# Fitting a helical minibinder to a sesame leucine-rich repeat

The target is a disease resistance R13L4/SHOC-2-like LRR domain-containing protein from Sesamum, and the sequence used may be just one domain of it.

Target sequence: MGLQGTIAREIGNLSFLAYLDLSNNSFTGLIPNEIGNLIRLHTLKMYYNKLSGHIPNNIGFLRKLERLSLTGNQLSGTLPLDICQHLPALEYLSLSFNELSGNIPTSISMCAKLKVLSLSYNSFSGCIPMAIGNLTQLQTSI

The starting design, an 81-residue minibinder: NSDEEKKRSKKLKKTLIRLVKKLVEKVFKELKPSYDKKVKIHIKMEEFLEEMTDMLNSGDEDKMVAPFRKFIEEMMDILNS

A model of the two together, with the target as the first chain:
């Protein structure tokens, strides 16, 4: 059961949100670029839905973001090469069980506060970059 | 001494994380649950591992039995659904 349909771009109008959890529903379609308007977000959870397309670059506008979970969707494309440069507060990144491809970028080491990294069950190529060893706060990688 | 205790605690944390991951991997390999069930179980594992590491970092390891039991029960419920 749960909510269905697409995530409306008007969600970007809720600019005061510090916490958004749309997880465990049946949302389809794209993550709207307007998610980047929610500049006060510390937590964004949309795990276990049917979301597709790429992770929008506008997530990089969420400078306060500490937790991002998109695990269990149909997201595709590559990780943005500069995702960690734009998310200095990020402590939890969970993208497992998607269709993400390409290499895990070496810039992942710039997420200096990262404690949890979950990237399993995707279509990533290449090796896990040695730069992950530079993540001194990392407690869990999956 | 204190440095040796911190080193043992860090090693214990790594070992417990590895054992939980191996348990889930074995469940996936042997029971071959559906894709949806794998996703649900993986999410529960992520939640438990975060809670476990927080408890170990704060010295609350005596309180770990209930969260571990909850994780096992949730995984079994998903497998049987």
């Amino acid at each position: 059961m749960g909510l269905q349909g697409t995530i409306a771009r008007e969600i970007g109008n809720l600019s005061f949100l510090a916490y958004l959890d749309l997880s465990n529903n049946s949302f389809t379609g794209l993550i709207p670029n307007e998610i980047g308007n929610l500049i006060r977000l510390h937590t964004l959870k949309m795990y276990y839905n049917k979301l597709s397309g790429h992770i929008p670059n506008n997530i990089g506008f969420l400078r306060k973001l500490e937790r991002l979970s998109l695990t269990g969707n149909q997201l595709s494309g590559t990780l943005p090469l500069d995702i960690c440069q734009h998310l200095p507060a990020l402590e939890y990144l969970s993208l497992s069980f998607n269709e993400l491809s390409g290499n895990i970028p070496t810039s992942i080491s710039m997420c200096a506060k990262l404690k949890v990294l979950s990237l399993s069950y995707n279509s990533f190529s290449g090796c896990i970059p040695m730069a992950i060893g530079n993540l001194t706060q990392l407690q869990t990688s999956i | 001494n204190s440095d040796e205790e911190k080193k043992r605690s860090k090693k214990l944390k790594k070992t417990l994380i590895r054992l939980v991951k191996k348990l889930v991997e074995k469940v996936f390999k042997e029971l071959k649950p559906s894709y949806d069930k794998k996703v649900k179980i993986h999410i529960k594992m992520e939640e438990f591992l975060e809670e476990m590491t927080d408890m170990l970092n704060s010295g609350d390891e005596d309180k770990m039995v209930a969260p571990f039991r909850k994780f096992i029960e949730e995984m079994m419920d998903i497998l049987n659904s």

The target site combines strands bearing R67, Y92, S94 and S118 with loops bearing Y48, F97 and the terminal stretch from Q139 to I142. The binder lays helix 2 across this surface, with helix 1 alongside. Every structure and every effect on binding described here comes from computation, not experiment.

## M45L

The binder with M45L is predicted to outbind the starting design by a wide margin, and becomes the current lead. Both side chains, on helix 2, rest against target I142. Nearby, binder K21 gains a hydrogen bond to target T140, while binder E46 loses those to Y92 and S94. These shifts do not explain so large a gain, though the less flexible leucine may seat the helix better.

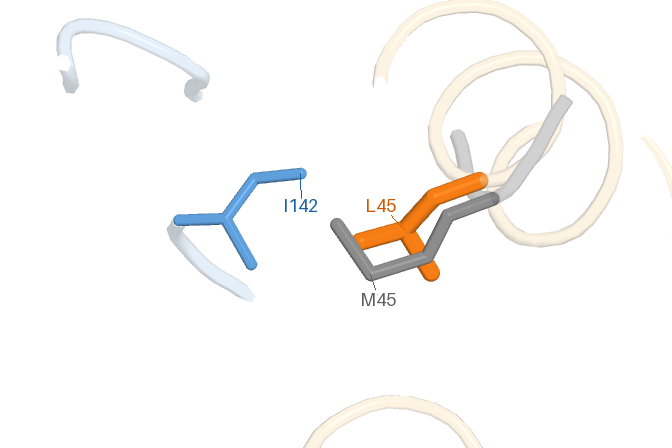
M45L beside target I142, with the old side chain in gray, the new one in orange and target residues in blue. Only one of the repeated predictions is pictured each time, with dashes for its possible hydrogen bonds; the text follows the consensus of the predictions, so the two can differ.

## E50Y

E50Y is expected to leave the complex about as stable as before, and is not kept. On helix 2, glutamate forms a salt bridge with target R67. Tyrosine gives this up but still touches R67 and Y92, reaches K115 and V116, and hydrogen-bonds to E91. The broader contact plausibly offsets the lost charge pair.

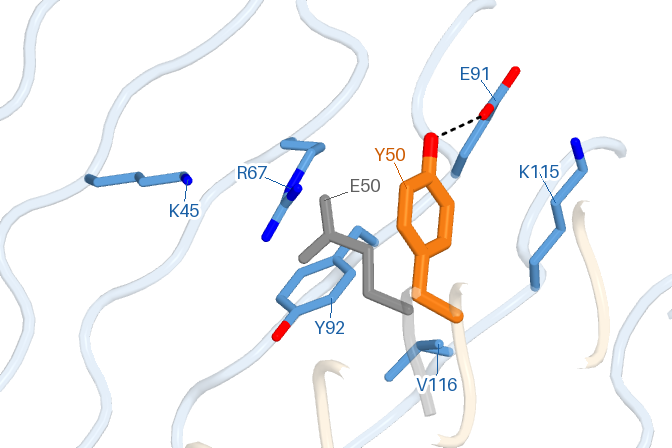
E50Y with target R67, E91, Y92, K115 and V116.

## V39W

As a result of V39W, much predicted affinity is lost. Valine, on helix 2, sits against target Y48 and F97. Tryptophan retains both and adds G72, but binder D36 loses its hold on Y48, suggesting that the large ring disturbs the local fit.

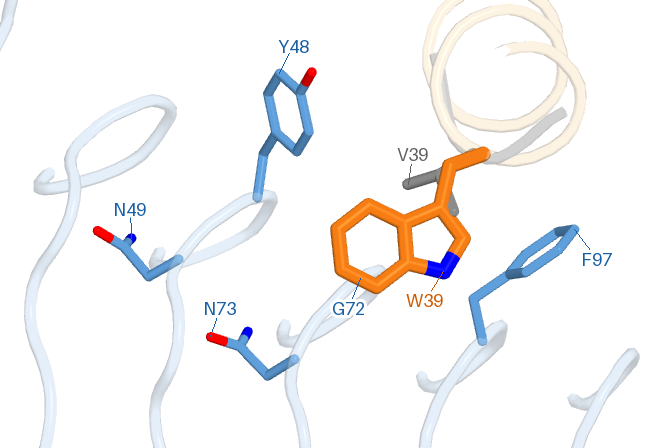
V39W with target Y48, G72 and F97.

## L45I

Benchmarked against the current lead, the L45I candidate ranks lower for predicted binding. Isoleucine still meets target I142, but binder I43 slips from T71 and binder T53 from K115. Branching close to the backbone may suit this helical position less well.

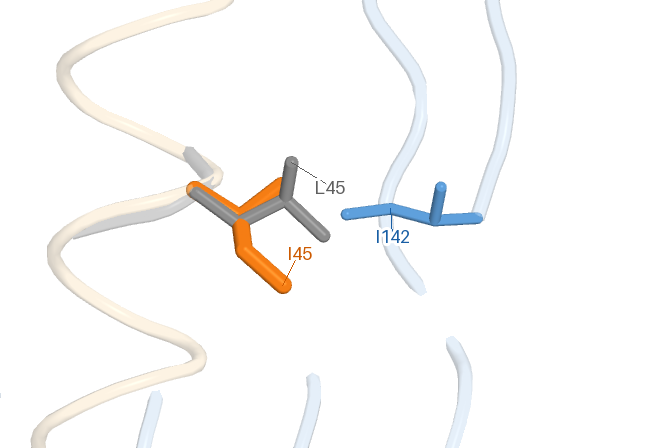
L45I beside target I142.

## V39I

With V39I, the binder appears in the model to hold the target about as tightly, so valine stays. Isoleucine keeps target Y48 and F97 and adds G72. Tryptophan also reaches G72, so that contact alone evidently brings no reward.

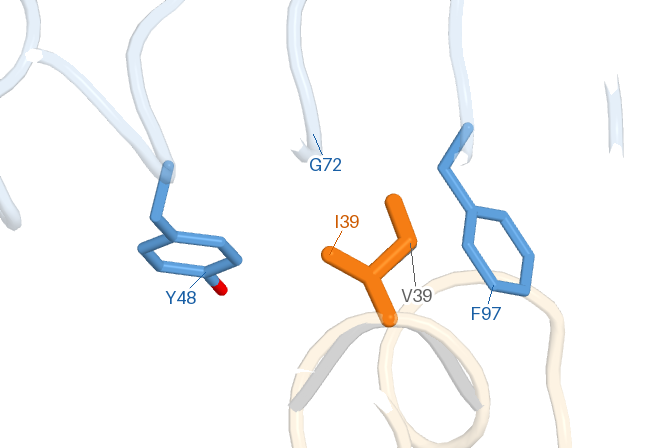
V39I with target Y48, G72 and F97.

## L45R

The binder with L45R is predicted to underperform the current lead badly. No reliable bound arrangement emerges, so its contacts cannot be read. A long, charged side chain is probably a poor replacement for leucine against nonpolar target I142.

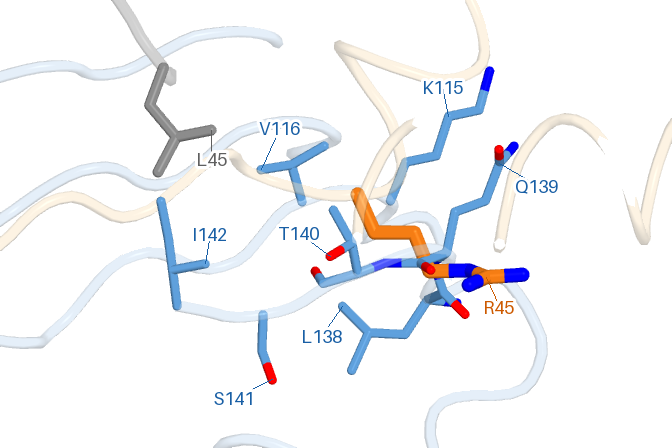
L45R, laid onto the earlier design's pose, near target V116, T140 and I142.

## K21Q, V39I and E50Y

Together, K21Q, V39I and E50Y are expected to leave binding essentially unchanged, and are not kept. On helix 1, glutamine stays against target I142 but drops lysine's hydrogen bonds to T140 and the S141 backbone. Binder I39 and Y50 behave as they do singly. Those lysine bonds seem dispensable, at least in this combination.

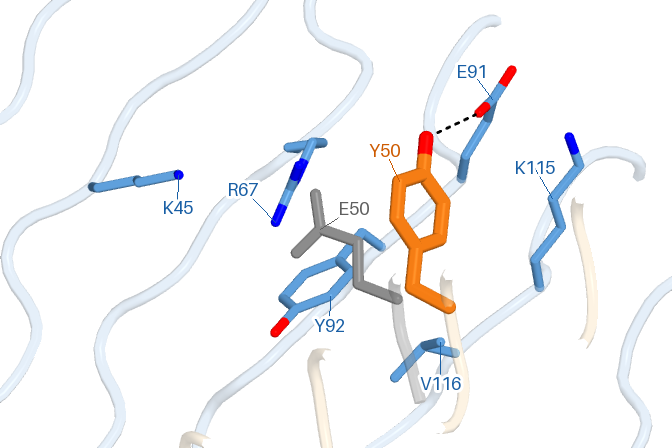
E50Y in this candidate, with target R67, E91, Y92 and K115.

## L49Q

As a result of L49Q, predicted affinity falls sharply. Leucine, on helix 2, touches target V116, T140 and I142. Glutamine hydrogen-bonds to T140 but leaves both nonpolar partners. The new bond apparently cannot repay the lost hydrophobic contact.

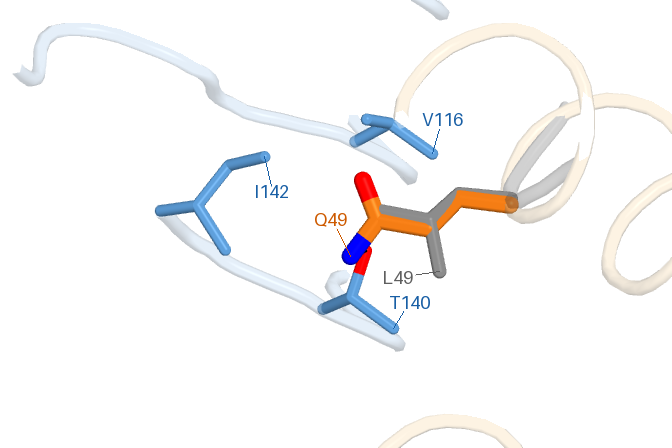
L49Q with target V116, T140 and I142.

## K21Y, D36S and E50D

Against the current lead, the candidate with K21Y, D36S and E50D ranks far lower for predicted binding. Binder Y21 keeps target T140 and I142 but loses the S141 backbone bond. On helix 2, S36 still hydrogen-bonds to target Y48 without lying against it, and the shorter D50 preserves the R67 salt bridge. Binder T53 and D54 both lose target Y92. No single edit can be blamed.

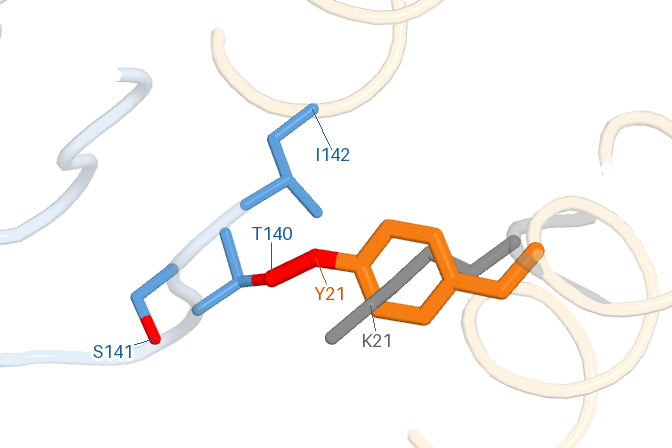
K21Y with target T140, S141 and I142.

## H42P

With H42P, the binder appears far weaker in the prediction, which yields no dependable placement on the target. Histidine hydrogen-bonds to target S96 and S118 and touches F97 and I142. Proline cannot make those bonds and, lacking a backbone NH, probably distorts helix 2.

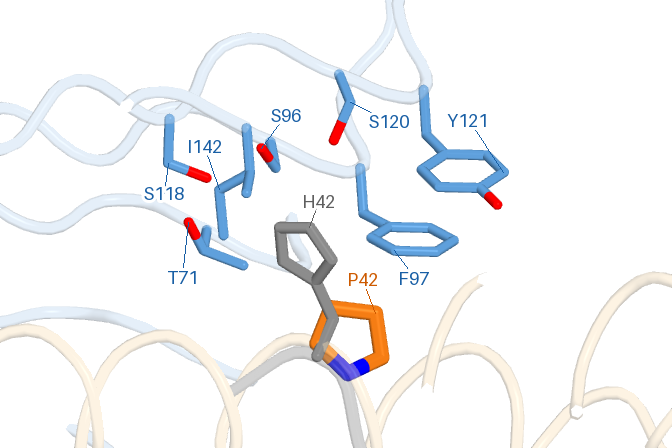
H42P, laid onto the earlier design's pose, near target S96, F97 and S118.

## K40H, E50Y and T53A

The binder with K40H, E50Y and T53A, all on helix 2, is predicted to outbind the current lead and replaces it. H40 keeps lysine's contact with target Y48 and adds a hydrogen bond to N24. Y50 again trades the R67 salt bridge for broad contact and a bond to E91. Where threonine touches target Y92, K115, V116 and Q139, A53 retains only K115, perhaps making room for the tyrosine. E50Y alone is neutral, so the gain seems to need one or both companions.

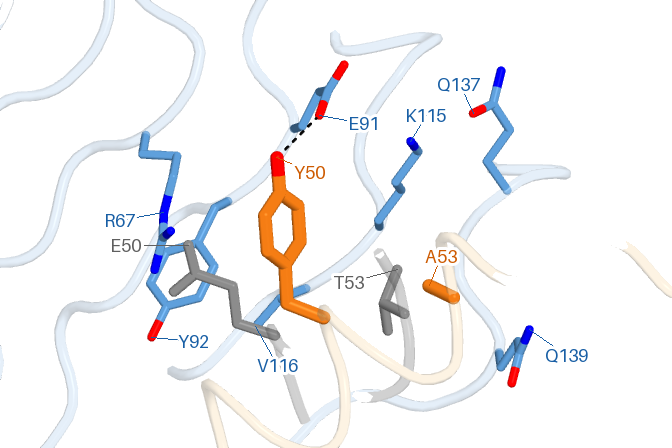
E50Y and T53A with target R67, E91, Y92, K115 and Q139.

## D36S, E46M and A53G

D36S, E46M and A53G together are expected to weaken the complex greatly. Binder S36 keeps its contacts with target Y48. M46, in the middle of helix 2, lies in the same area as glutamate but forfeits hydrogen bonds to target T71, Y92, S94 and S118. G53 leaves K115 and only grazes Q139. Unpartnered hydroxyls and a glycine-loosened helix are both plausible costs, and this candidate cannot separate them.

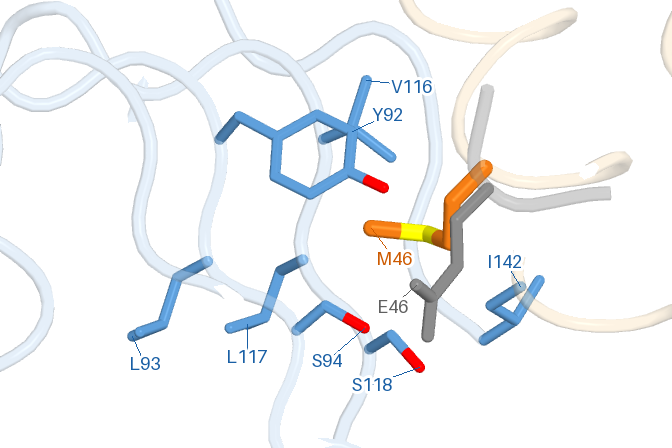
E46M with target Y92, S94, V116 and S118.

## I43E, L45I and L49F

As a result of I43E, L45I and L49F, predicted affinity drops steeply. On helix 2, E43 keeps target Y47 but exchanges contact with T71 for a hydrogen bond to S69. I45 scarcely reaches I142, while the bulkier F49 retains T140 and I142. Binder H40 also loses its bond to N24. L45I is unfavorable alone in an earlier lead and may contribute here, but each edit's share is unknown.

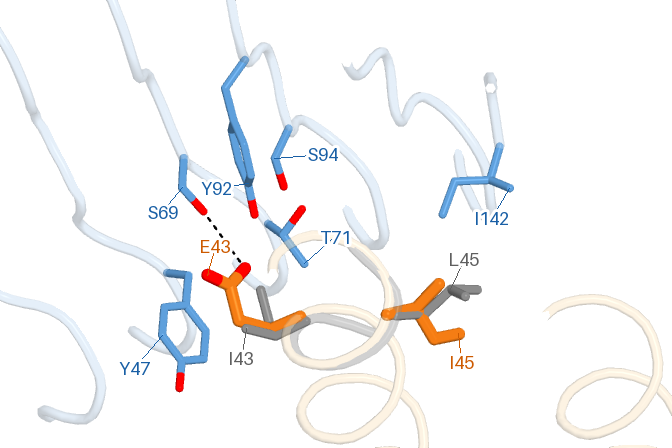
I43E and L45I with target Y47, S69, T71 and I142.

## H42M

Benchmarked against the current lead, the H42M candidate ranks about equally for predicted binding, and histidine stays. Methionine gives up hydrogen bonds to target S96, S118 and S120, along with the I142 contact, and lies against F97 and Y121. Nonpolar contact apparently compensates, which suggests that proline's penalty reflects more than missing hydrogen bonds.

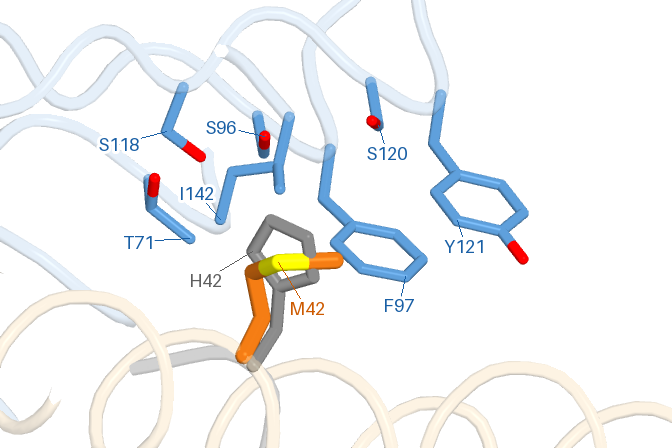
H42M with target S96, F97, S118, S120 and Y121.

## Y35R, V39I and H42M

With Y35R, V39I and H42M, the modelled binder holds the target about as tightly, and the current lead stands. On helix 2, tyrosine rests against target F97, whereas arginine only brushes F97 and N73. Binder I39 keeps valine's partners, and M42 again meets F97 and Y121. The ring at position 35 seems unnecessary here, perhaps because other residues still cover F97.

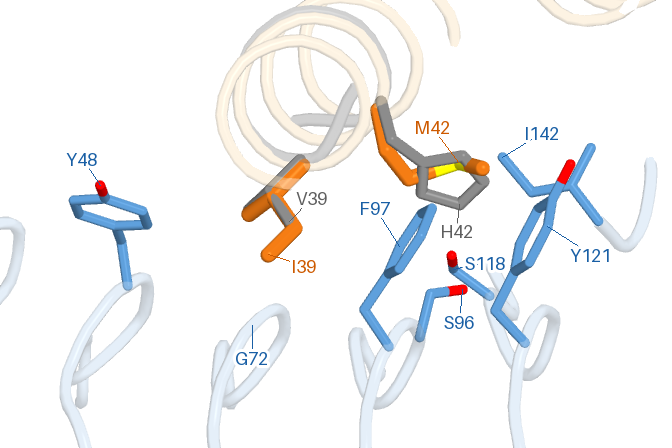
H42M and V39I with target Y48, G72, F97 and Y121.

## L49I

The binder with L49I is predicted to roughly match the current lead, so leucine stays. Isoleucine keeps target T140 and I142 and adds V116 and Q139. Unlike glutamine, it preserves a nonpolar surface, which probably matters more than the added reach.

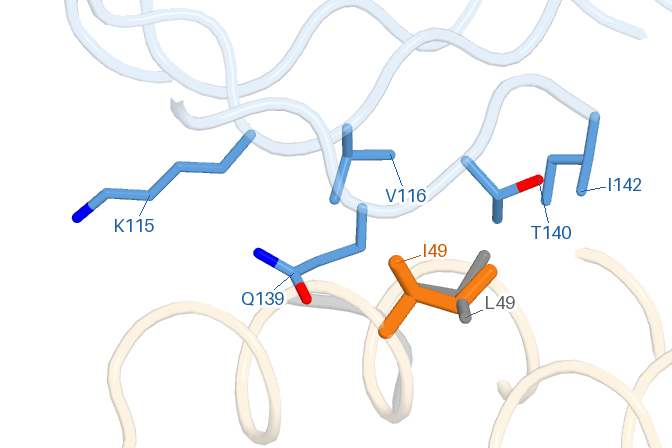
L49I with target V116, Q139, T140 and I142.

## The resulting design

The best design carries K40H, M45L, E50Y and T53A. It is predicted to bind far better than the start, with a confidently modelled interface.

Final sequence: NSDEEKKRSKKLKKTLIRLVKKLVEKVFKELKPSYDKKVHIHIKLEEFLYEMADMLNSGDEDKMVAPFRKFIEEMMDILNS

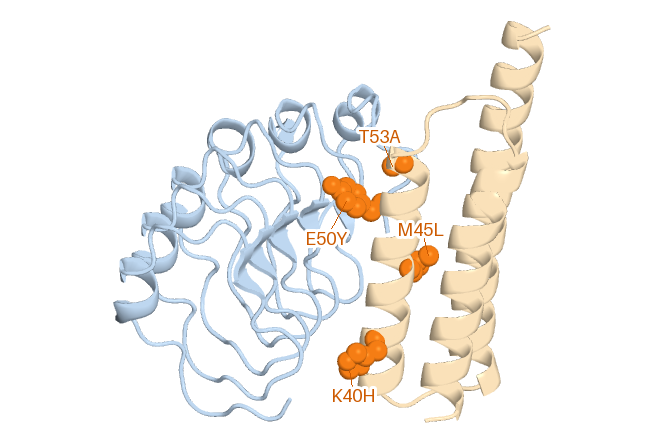
The whole final complex, with the target in pale blue, the binder in pale orange and side chains that differ from the start as orange spheres.

## What this target wants from a binder

The predictions favor an intact helix 2 with carefully sized nonpolar side chains. Against target I142, binder position 45 does best with leucine, ahead of methionine, isoleucine and arginine. Neighboring position 49 accepts leucine or isoleucine but not glutamine. Position 39, against target Y48 and F97, suits valine or isoleucine, while tryptophan seems too large.

Position 42 can either bond to the target's serines with histidine or cover its aromatic rings with methionine, but proline should be avoided. Binder E46, among the target's hydroxyls, and I43, against Y47 and T71, are prudent to keep, although neither is changed alone. H40, Y50 and A53 are favored as a set, while K21 and Y35 appear replaceable in some combinations. Throughout, an extra contact or hydrogen bond is no guarantee of tighter predicted binding.